Biochemist: Which surface does this minibinder cover on its target, a PaaI family thioesterase from Chryseobacterium?

Target: MKIPKMDLMTRKAGMFNGAMIASLVDVSSGYAAVSHYEEDCYVVTVELKVNYLRPAIGDALVSKSYVIKGGAKISVIRTEIYTVDEYNISESHVATSLVTMMKIK

Starting binder: QLSSSFFFRVLAELRRSSRRRSASSEADFLALFAAVLRRVMDFMMKEAKKRRKGKKKDDKDEDDEVIIKLYPKDGRFYLEHNDGKYYELELQ

Structural biologist: The binder's helix lies along the target's helix from M20 to V34, reaching the acidic loop around D40. Its second strand pairs with the target's strand at L61 to S65. All structures and outcomes here are computed predictions about the interface, not measurements.

Biochemist: What happens with L37Q+D74P in the binder?

Structural biologist: It is expected to reduce affinity. Helical L37 rested on target S23, while loop residue D74 had no stable contact. The variant cannot be placed reliably, perhaps because polar glutamine suits that packing site poorly.

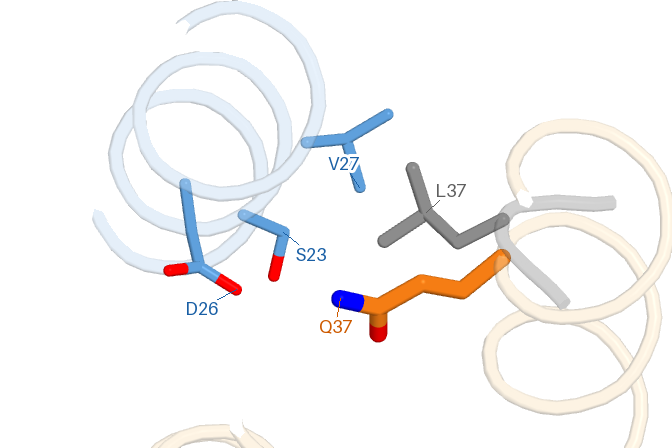
L37Q, with the old side chain gray, the new one orange, and target S23, D26 and V27 blue. Here and below, any dashes link polar atoms that lie close in one sampled model; the discussion ignores those that don't recur across predictions.

Biochemist: And K49F+D63P+V66Q?

Structural biologist: This variant is expected to enhance affinity and becomes the best design so far. Helical F49 still meets target D40, though this position and binder R52 give up salt bridges there. Q66 preserves strand pairing, and loop P63 makes no lasting contact. The binder shifts, bringing its E26 and L30 against target N17, which may contribute.

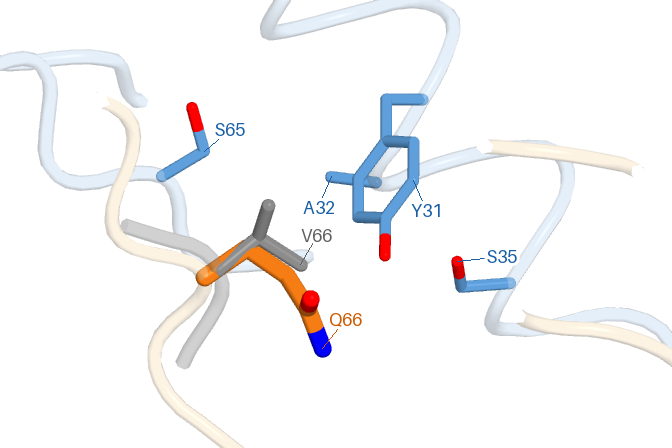
V66Q beside target Y31, A32, S35 and S65.

Biochemist: What about Q1S+F7M?

Structural biologist: Enhanced affinity is expected, so both stay. The binder's first residue meets target Y42 either way. In the first strand, F7 had no settled partner, whereas flexible M7 reaches target S23 and D26, a plausible source of the gain.

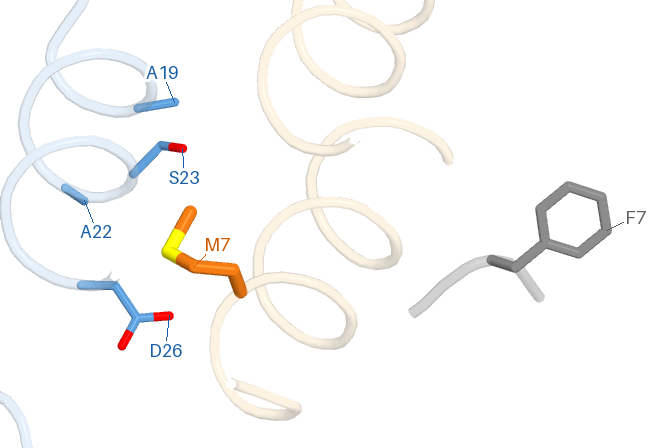
F7M near target S23 and D26, with the old binder laid onto the new pose.

Biochemist: How does R38H+M45I+I68L fare?

Structural biologist: The trio is expected to enhance affinity and is carried forward. On the helix, R38 only grazed target V27; H38 packs against it and hydrogen-bonds to target D26, which may explain the improvement. I45 retains target Y31 and V34, while L68 keeps its strand pairing with target S63 but loses another hydrogen bond to it.

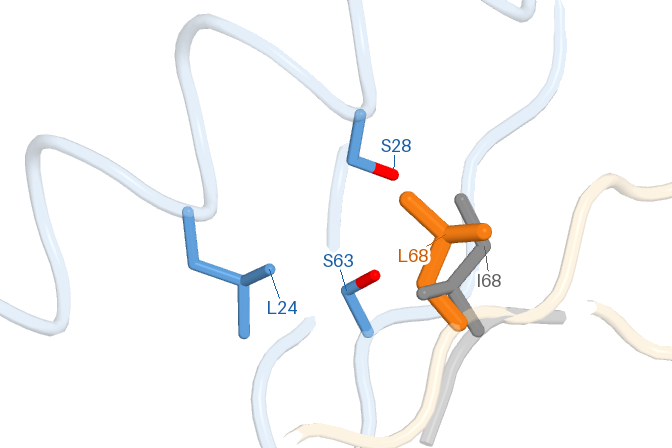
I68L with target L24, S28 and S63.

Biochemist: And D28E+F49K+Q66V?

Structural biologist: Predicted affinity is about the same, so the best design so far stands. K49 only brushes the target patch around D40 that F49 covered, V66 keeps glutamine's contacts, and helix position 28 remains unengaged.

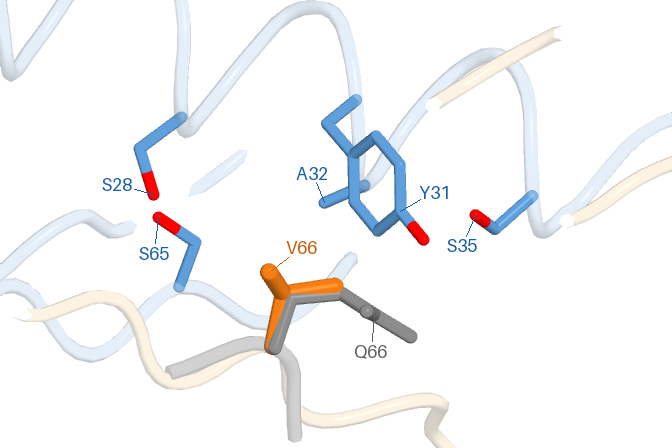
Q66V beside target Y31, A32 and S65.

Biochemist: What does M7F+L37P do?

Structural biologist: It is expected to reduce affinity sharply. M7 touched target A22, and L37 lay against target S23 and V27; now no dependable pose emerges. Proline is the likelier culprit, since it disrupts helices and the starting binder tolerated F7.

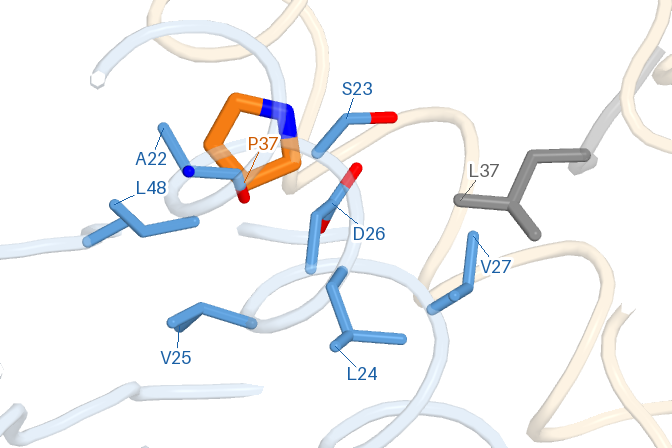
L37P laid onto the earlier design's pose, near target S23, L24 and V27.

Biochemist: And D28E+R52V?

Structural biologist: Expected affinity falls. From the helix, R52 hydrogen-bonded to the backbone of target V34, Y37 and E39 and formed a salt bridge with target D40. Short, uncharged valine does neither. Position 28 still lacks a partner, so losing arginine probably explains it.

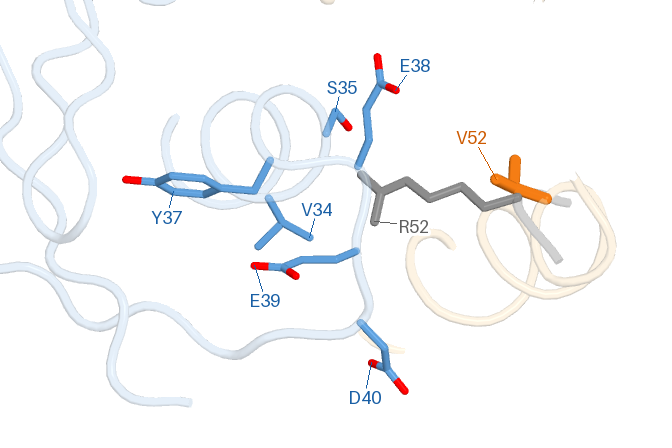
R52V facing target V34, Y37, E39 and D40.

Biochemist: What comes of L2S+M7Y+Q66M+L70Y?

Structural biologist: A large reduction in affinity is expected. Loop L2 was unengaged, M7 touched target A22, and Q66 and L70 paired with target S65 and L61. Bulky tyrosines might crowd the strands, but the variant's placement is too uncertain to tell.

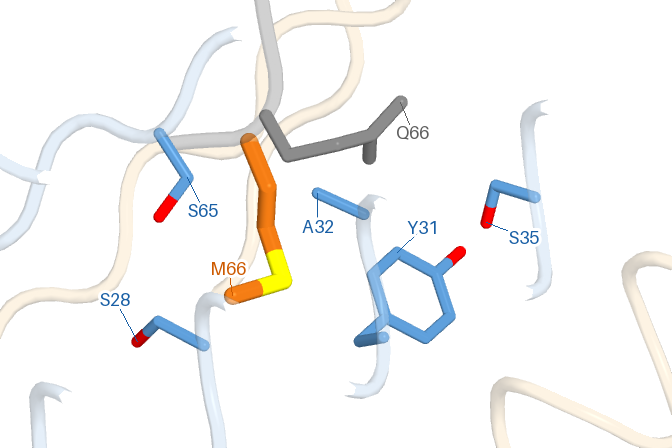
Q66M near target Y31, A32 and S65.

Biochemist: What about S4W+F29I?

Structural biologist: The pair is expected to reduce affinity. Helical F29 spanned target M1, K5 and M9, while smaller isoleucine reaches only K5, suggesting lost hydrophobic coverage. In the binder's opening loop, W4 finds no stable contact.

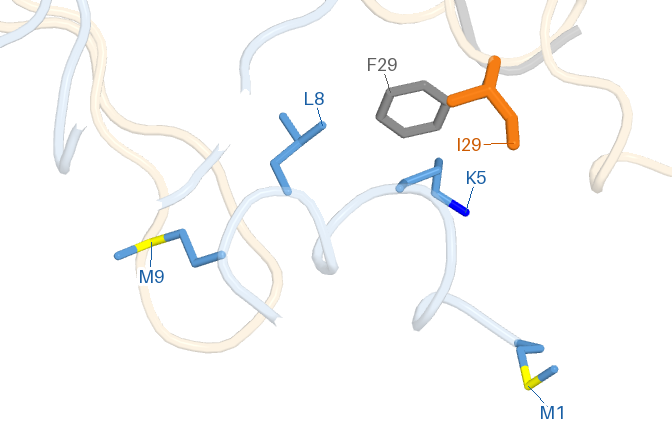
F29I among target M1, K5, L8 and M9.

Biochemist: And S25V+H38I?

Structural biologist: Reduced affinity is expected. I38 cannot make histidine's hydrogen bond to target D26 and only skims target V27. Helix position 25 has no regular partner either way, which points toward the loss of histidine.

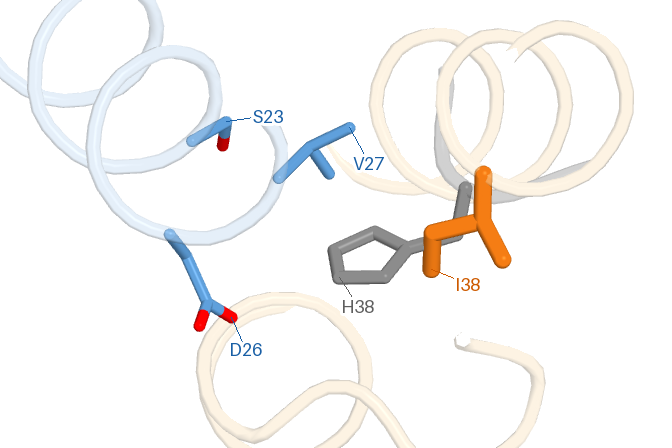
H38I beside target S23, D26 and V27.

Biochemist: How about S4W+E26F+Q66Y?

Structural biologist: Together they are expected to reduce affinity. Helical F26 trades a hydrogen bond to target N17 for packing against target L8 and N17. Y66 adds target S35, and W4 is unengaged. The binder shifts, and its L30, M44 and I67 lose contacts, possibly outweighing the additions.

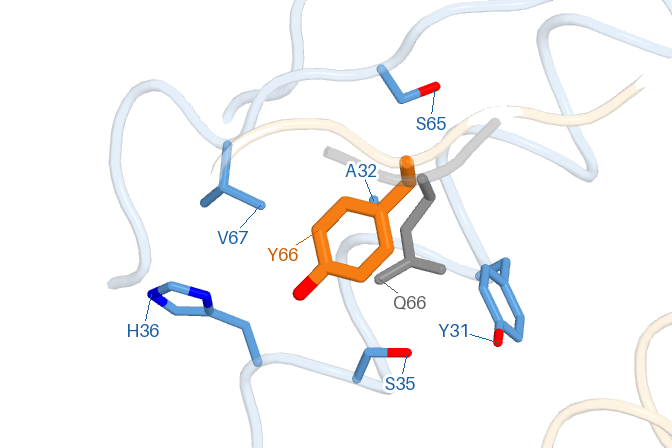
Q66Y with target Y31, A32, S35 and S65.

Biochemist: And S3L+L11N+M41Q+A48F?

Structural biologist: This set is expected to enhance affinity, making it the best design so far. On the helix, Q41 gives up target Y31 but hydrogen-bonds to the backbone of target V27. F48 covers target Y31, which alanine scarcely reached, and S35. Loop positions 3 and 11 make no persistent contacts, so the helical pair probably matters more.

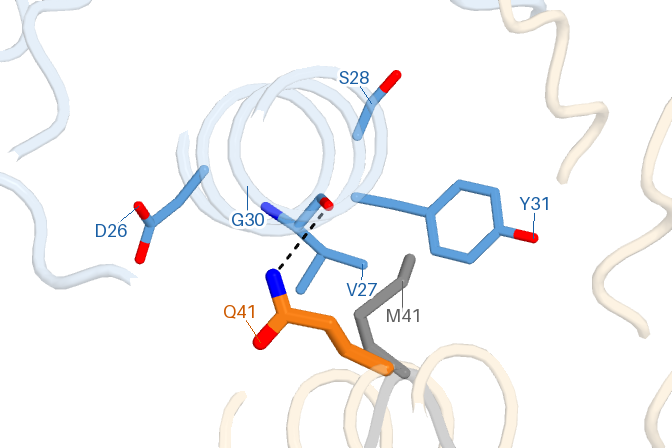
M41Q beside target V27 and Y31.

Biochemist: What does H38R+Q66R do?

Structural biologist: Predicted affinity drops steeply. R38 loses the hydrogen bond to target D26 without forming a salt bridge, and R66 keeps its strand pairing but leaves target Y31. Long, charged arginine may fit one or both sites poorly.

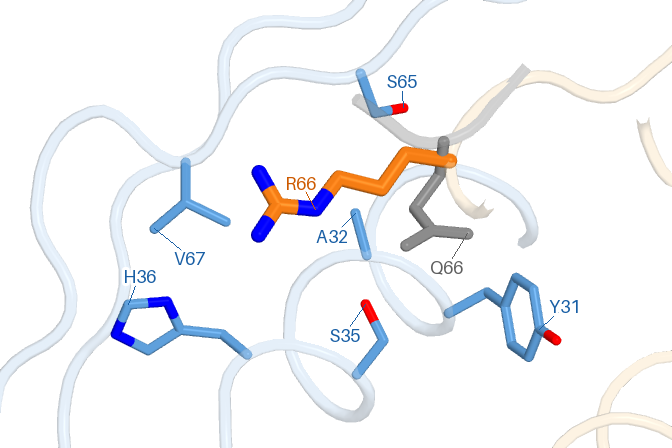
Q66R near target Y31, A32 and S65.

Biochemist: And M44F+F77L+L91F?

Structural biologist: These mutations are expected to reduce affinity greatly. Helical M44 lay against target Y31, third-strand F77 covered target M9 and M20, and loop L91 was unengaged. Either packing site may be sensitive to size, though no trustworthy pose shows which.

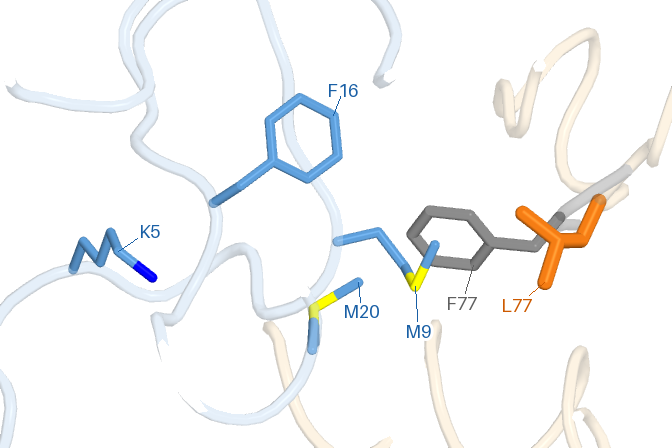
F77L near target M9, F16 and M20.

Biochemist: How does D28E+F49R+Q66A+Y71F fare?

Structural biologist: Much lower affinity is expected. R49 gains a salt bridge to target D40 but abandons target V34 and Y42, while A66 loses target A32. Strand residue F71 retains target A60, and E28 is unengaged. Lost packing may be responsible, although the variant with K49 also shed packing without a penalty.

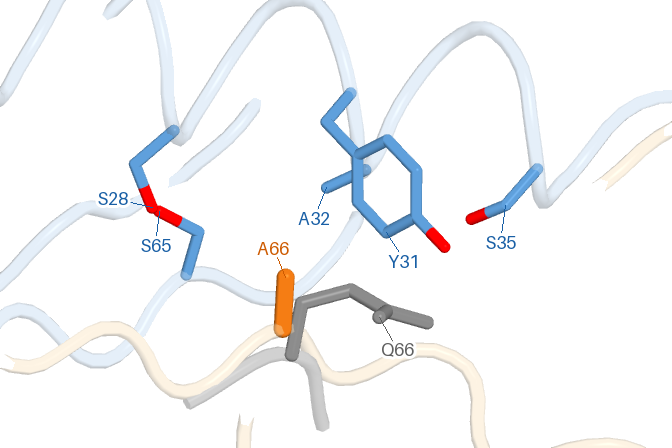
Q66A beside target Y31, A32 and S65.

Biochemist: And E26D+I45V+K53A+Y71F?

Structural biologist: Expected affinity hardly moves, and none is kept. On the helix, D26 loses the hydrogen bond to target N17, V45 loses target Y42, and A53 drops a faint contact with target D40. F71 keeps target A60. The lost contacts seem dispensable here.

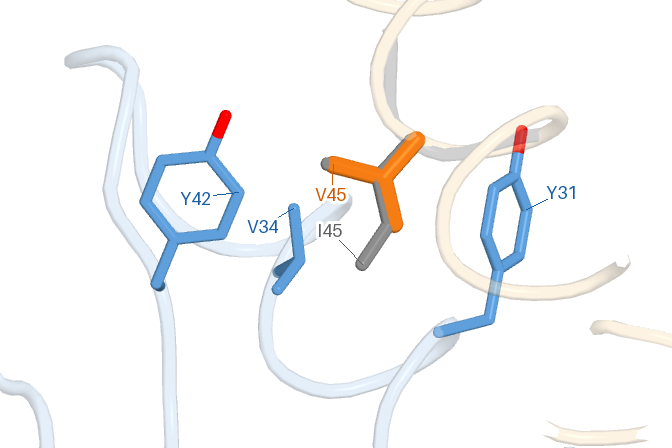
I45V with target Y31, V34 and Y42.

Biochemist: What about F29L+D64R+P72G?

Structural biologist: It is expected to reduce affinity substantially. L29 meets target I3 instead of grazing M9 and M20, loop R64 stays peripheral, and strand residue G72 loses target M6. Glycine may loosen the strand; the binder also shifts, and its salt bridge to target D40 passes from R52 to K53.

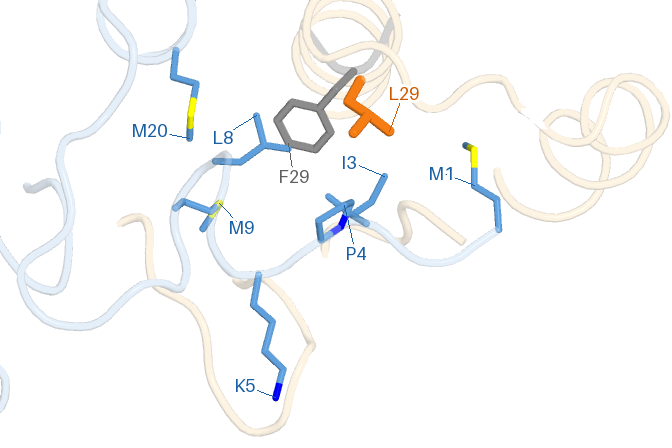
F29L among target I3, M9 and M20.

Biochemist: And M44G+K69A+Y71I?

Structural biologist: A severe loss of affinity is predicted. M44 covered target Y31, K69 met target A60, V62 and N88, and Y71 touched A60. The variant has no reliable placement; smaller side chains and a helix-weakening glycine could both contribute.

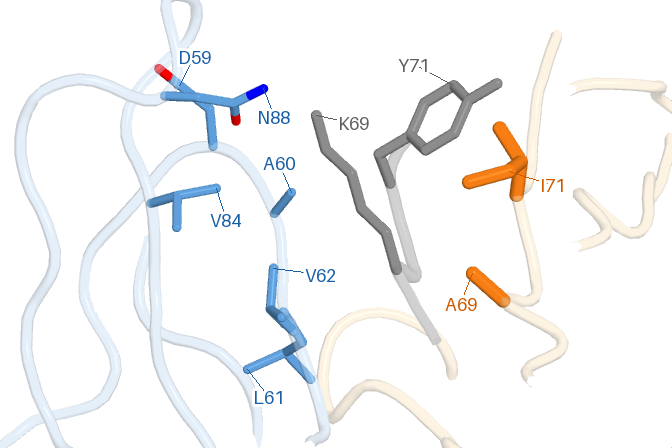
K69A+Y71I laid onto the earlier design's pose, near target A60, V62 and N88.

Biochemist: What does R20K+D64G do?

Structural biologist: Affinity is expected to stay about level, so neither is kept. Both sit in loops: position 20 has no steady partner, and position 64 only brushes the target near S65, which probably explains the tolerance.

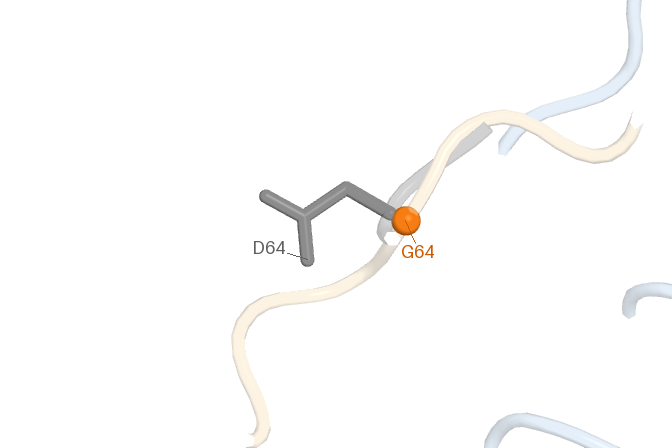
D64G, with no target residue close enough to draw.

Biochemist: Which design is best overall?

Structural biologist: The one carrying Q1S+S3L+F7M+L11N+R38H+M41Q+M45I+A48F+K49F+D63P+V66Q+I68L, which is expected to enhance affinity greatly over the start.

Final binder: SLLSSFMFRVNAELRRSSRRRSASSEADFLALFAAVLHRVQDFMIKEFFKRRKGKKKDDKDEPDEQILKLYPKDGRFYLEHNDGKYYELELQ

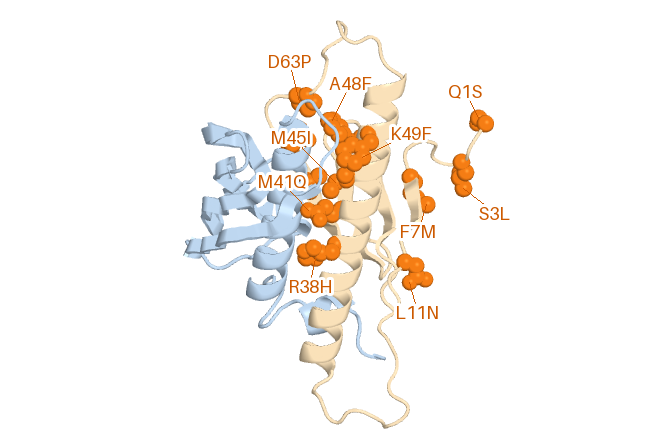
The final complex, with the target pale blue, the binder pale orange, and side chains differing from the start as orange spheres.

Biochemist: What does this target want from a binder?

Structural biologist: Mutations came in groups, so individual preferences are inferred. The predictions favor a helix with hydrophobic L37, M44, I45 and F48 along target S23 to S35, plus well-placed polar groups: H38 for target D26, Q41 for the target's V27 backbone, and R52 for its acidic loop. They also favor strand pairing through binder positions 66, 68 and 70, with glutamine or valine at 66, and phenylalanines at 29 and 77 near the target's methionines. They disfavor proline or glycine in the helix, arginine at 38 and 66 together, and trimming the side chains at 29, 52 or 77.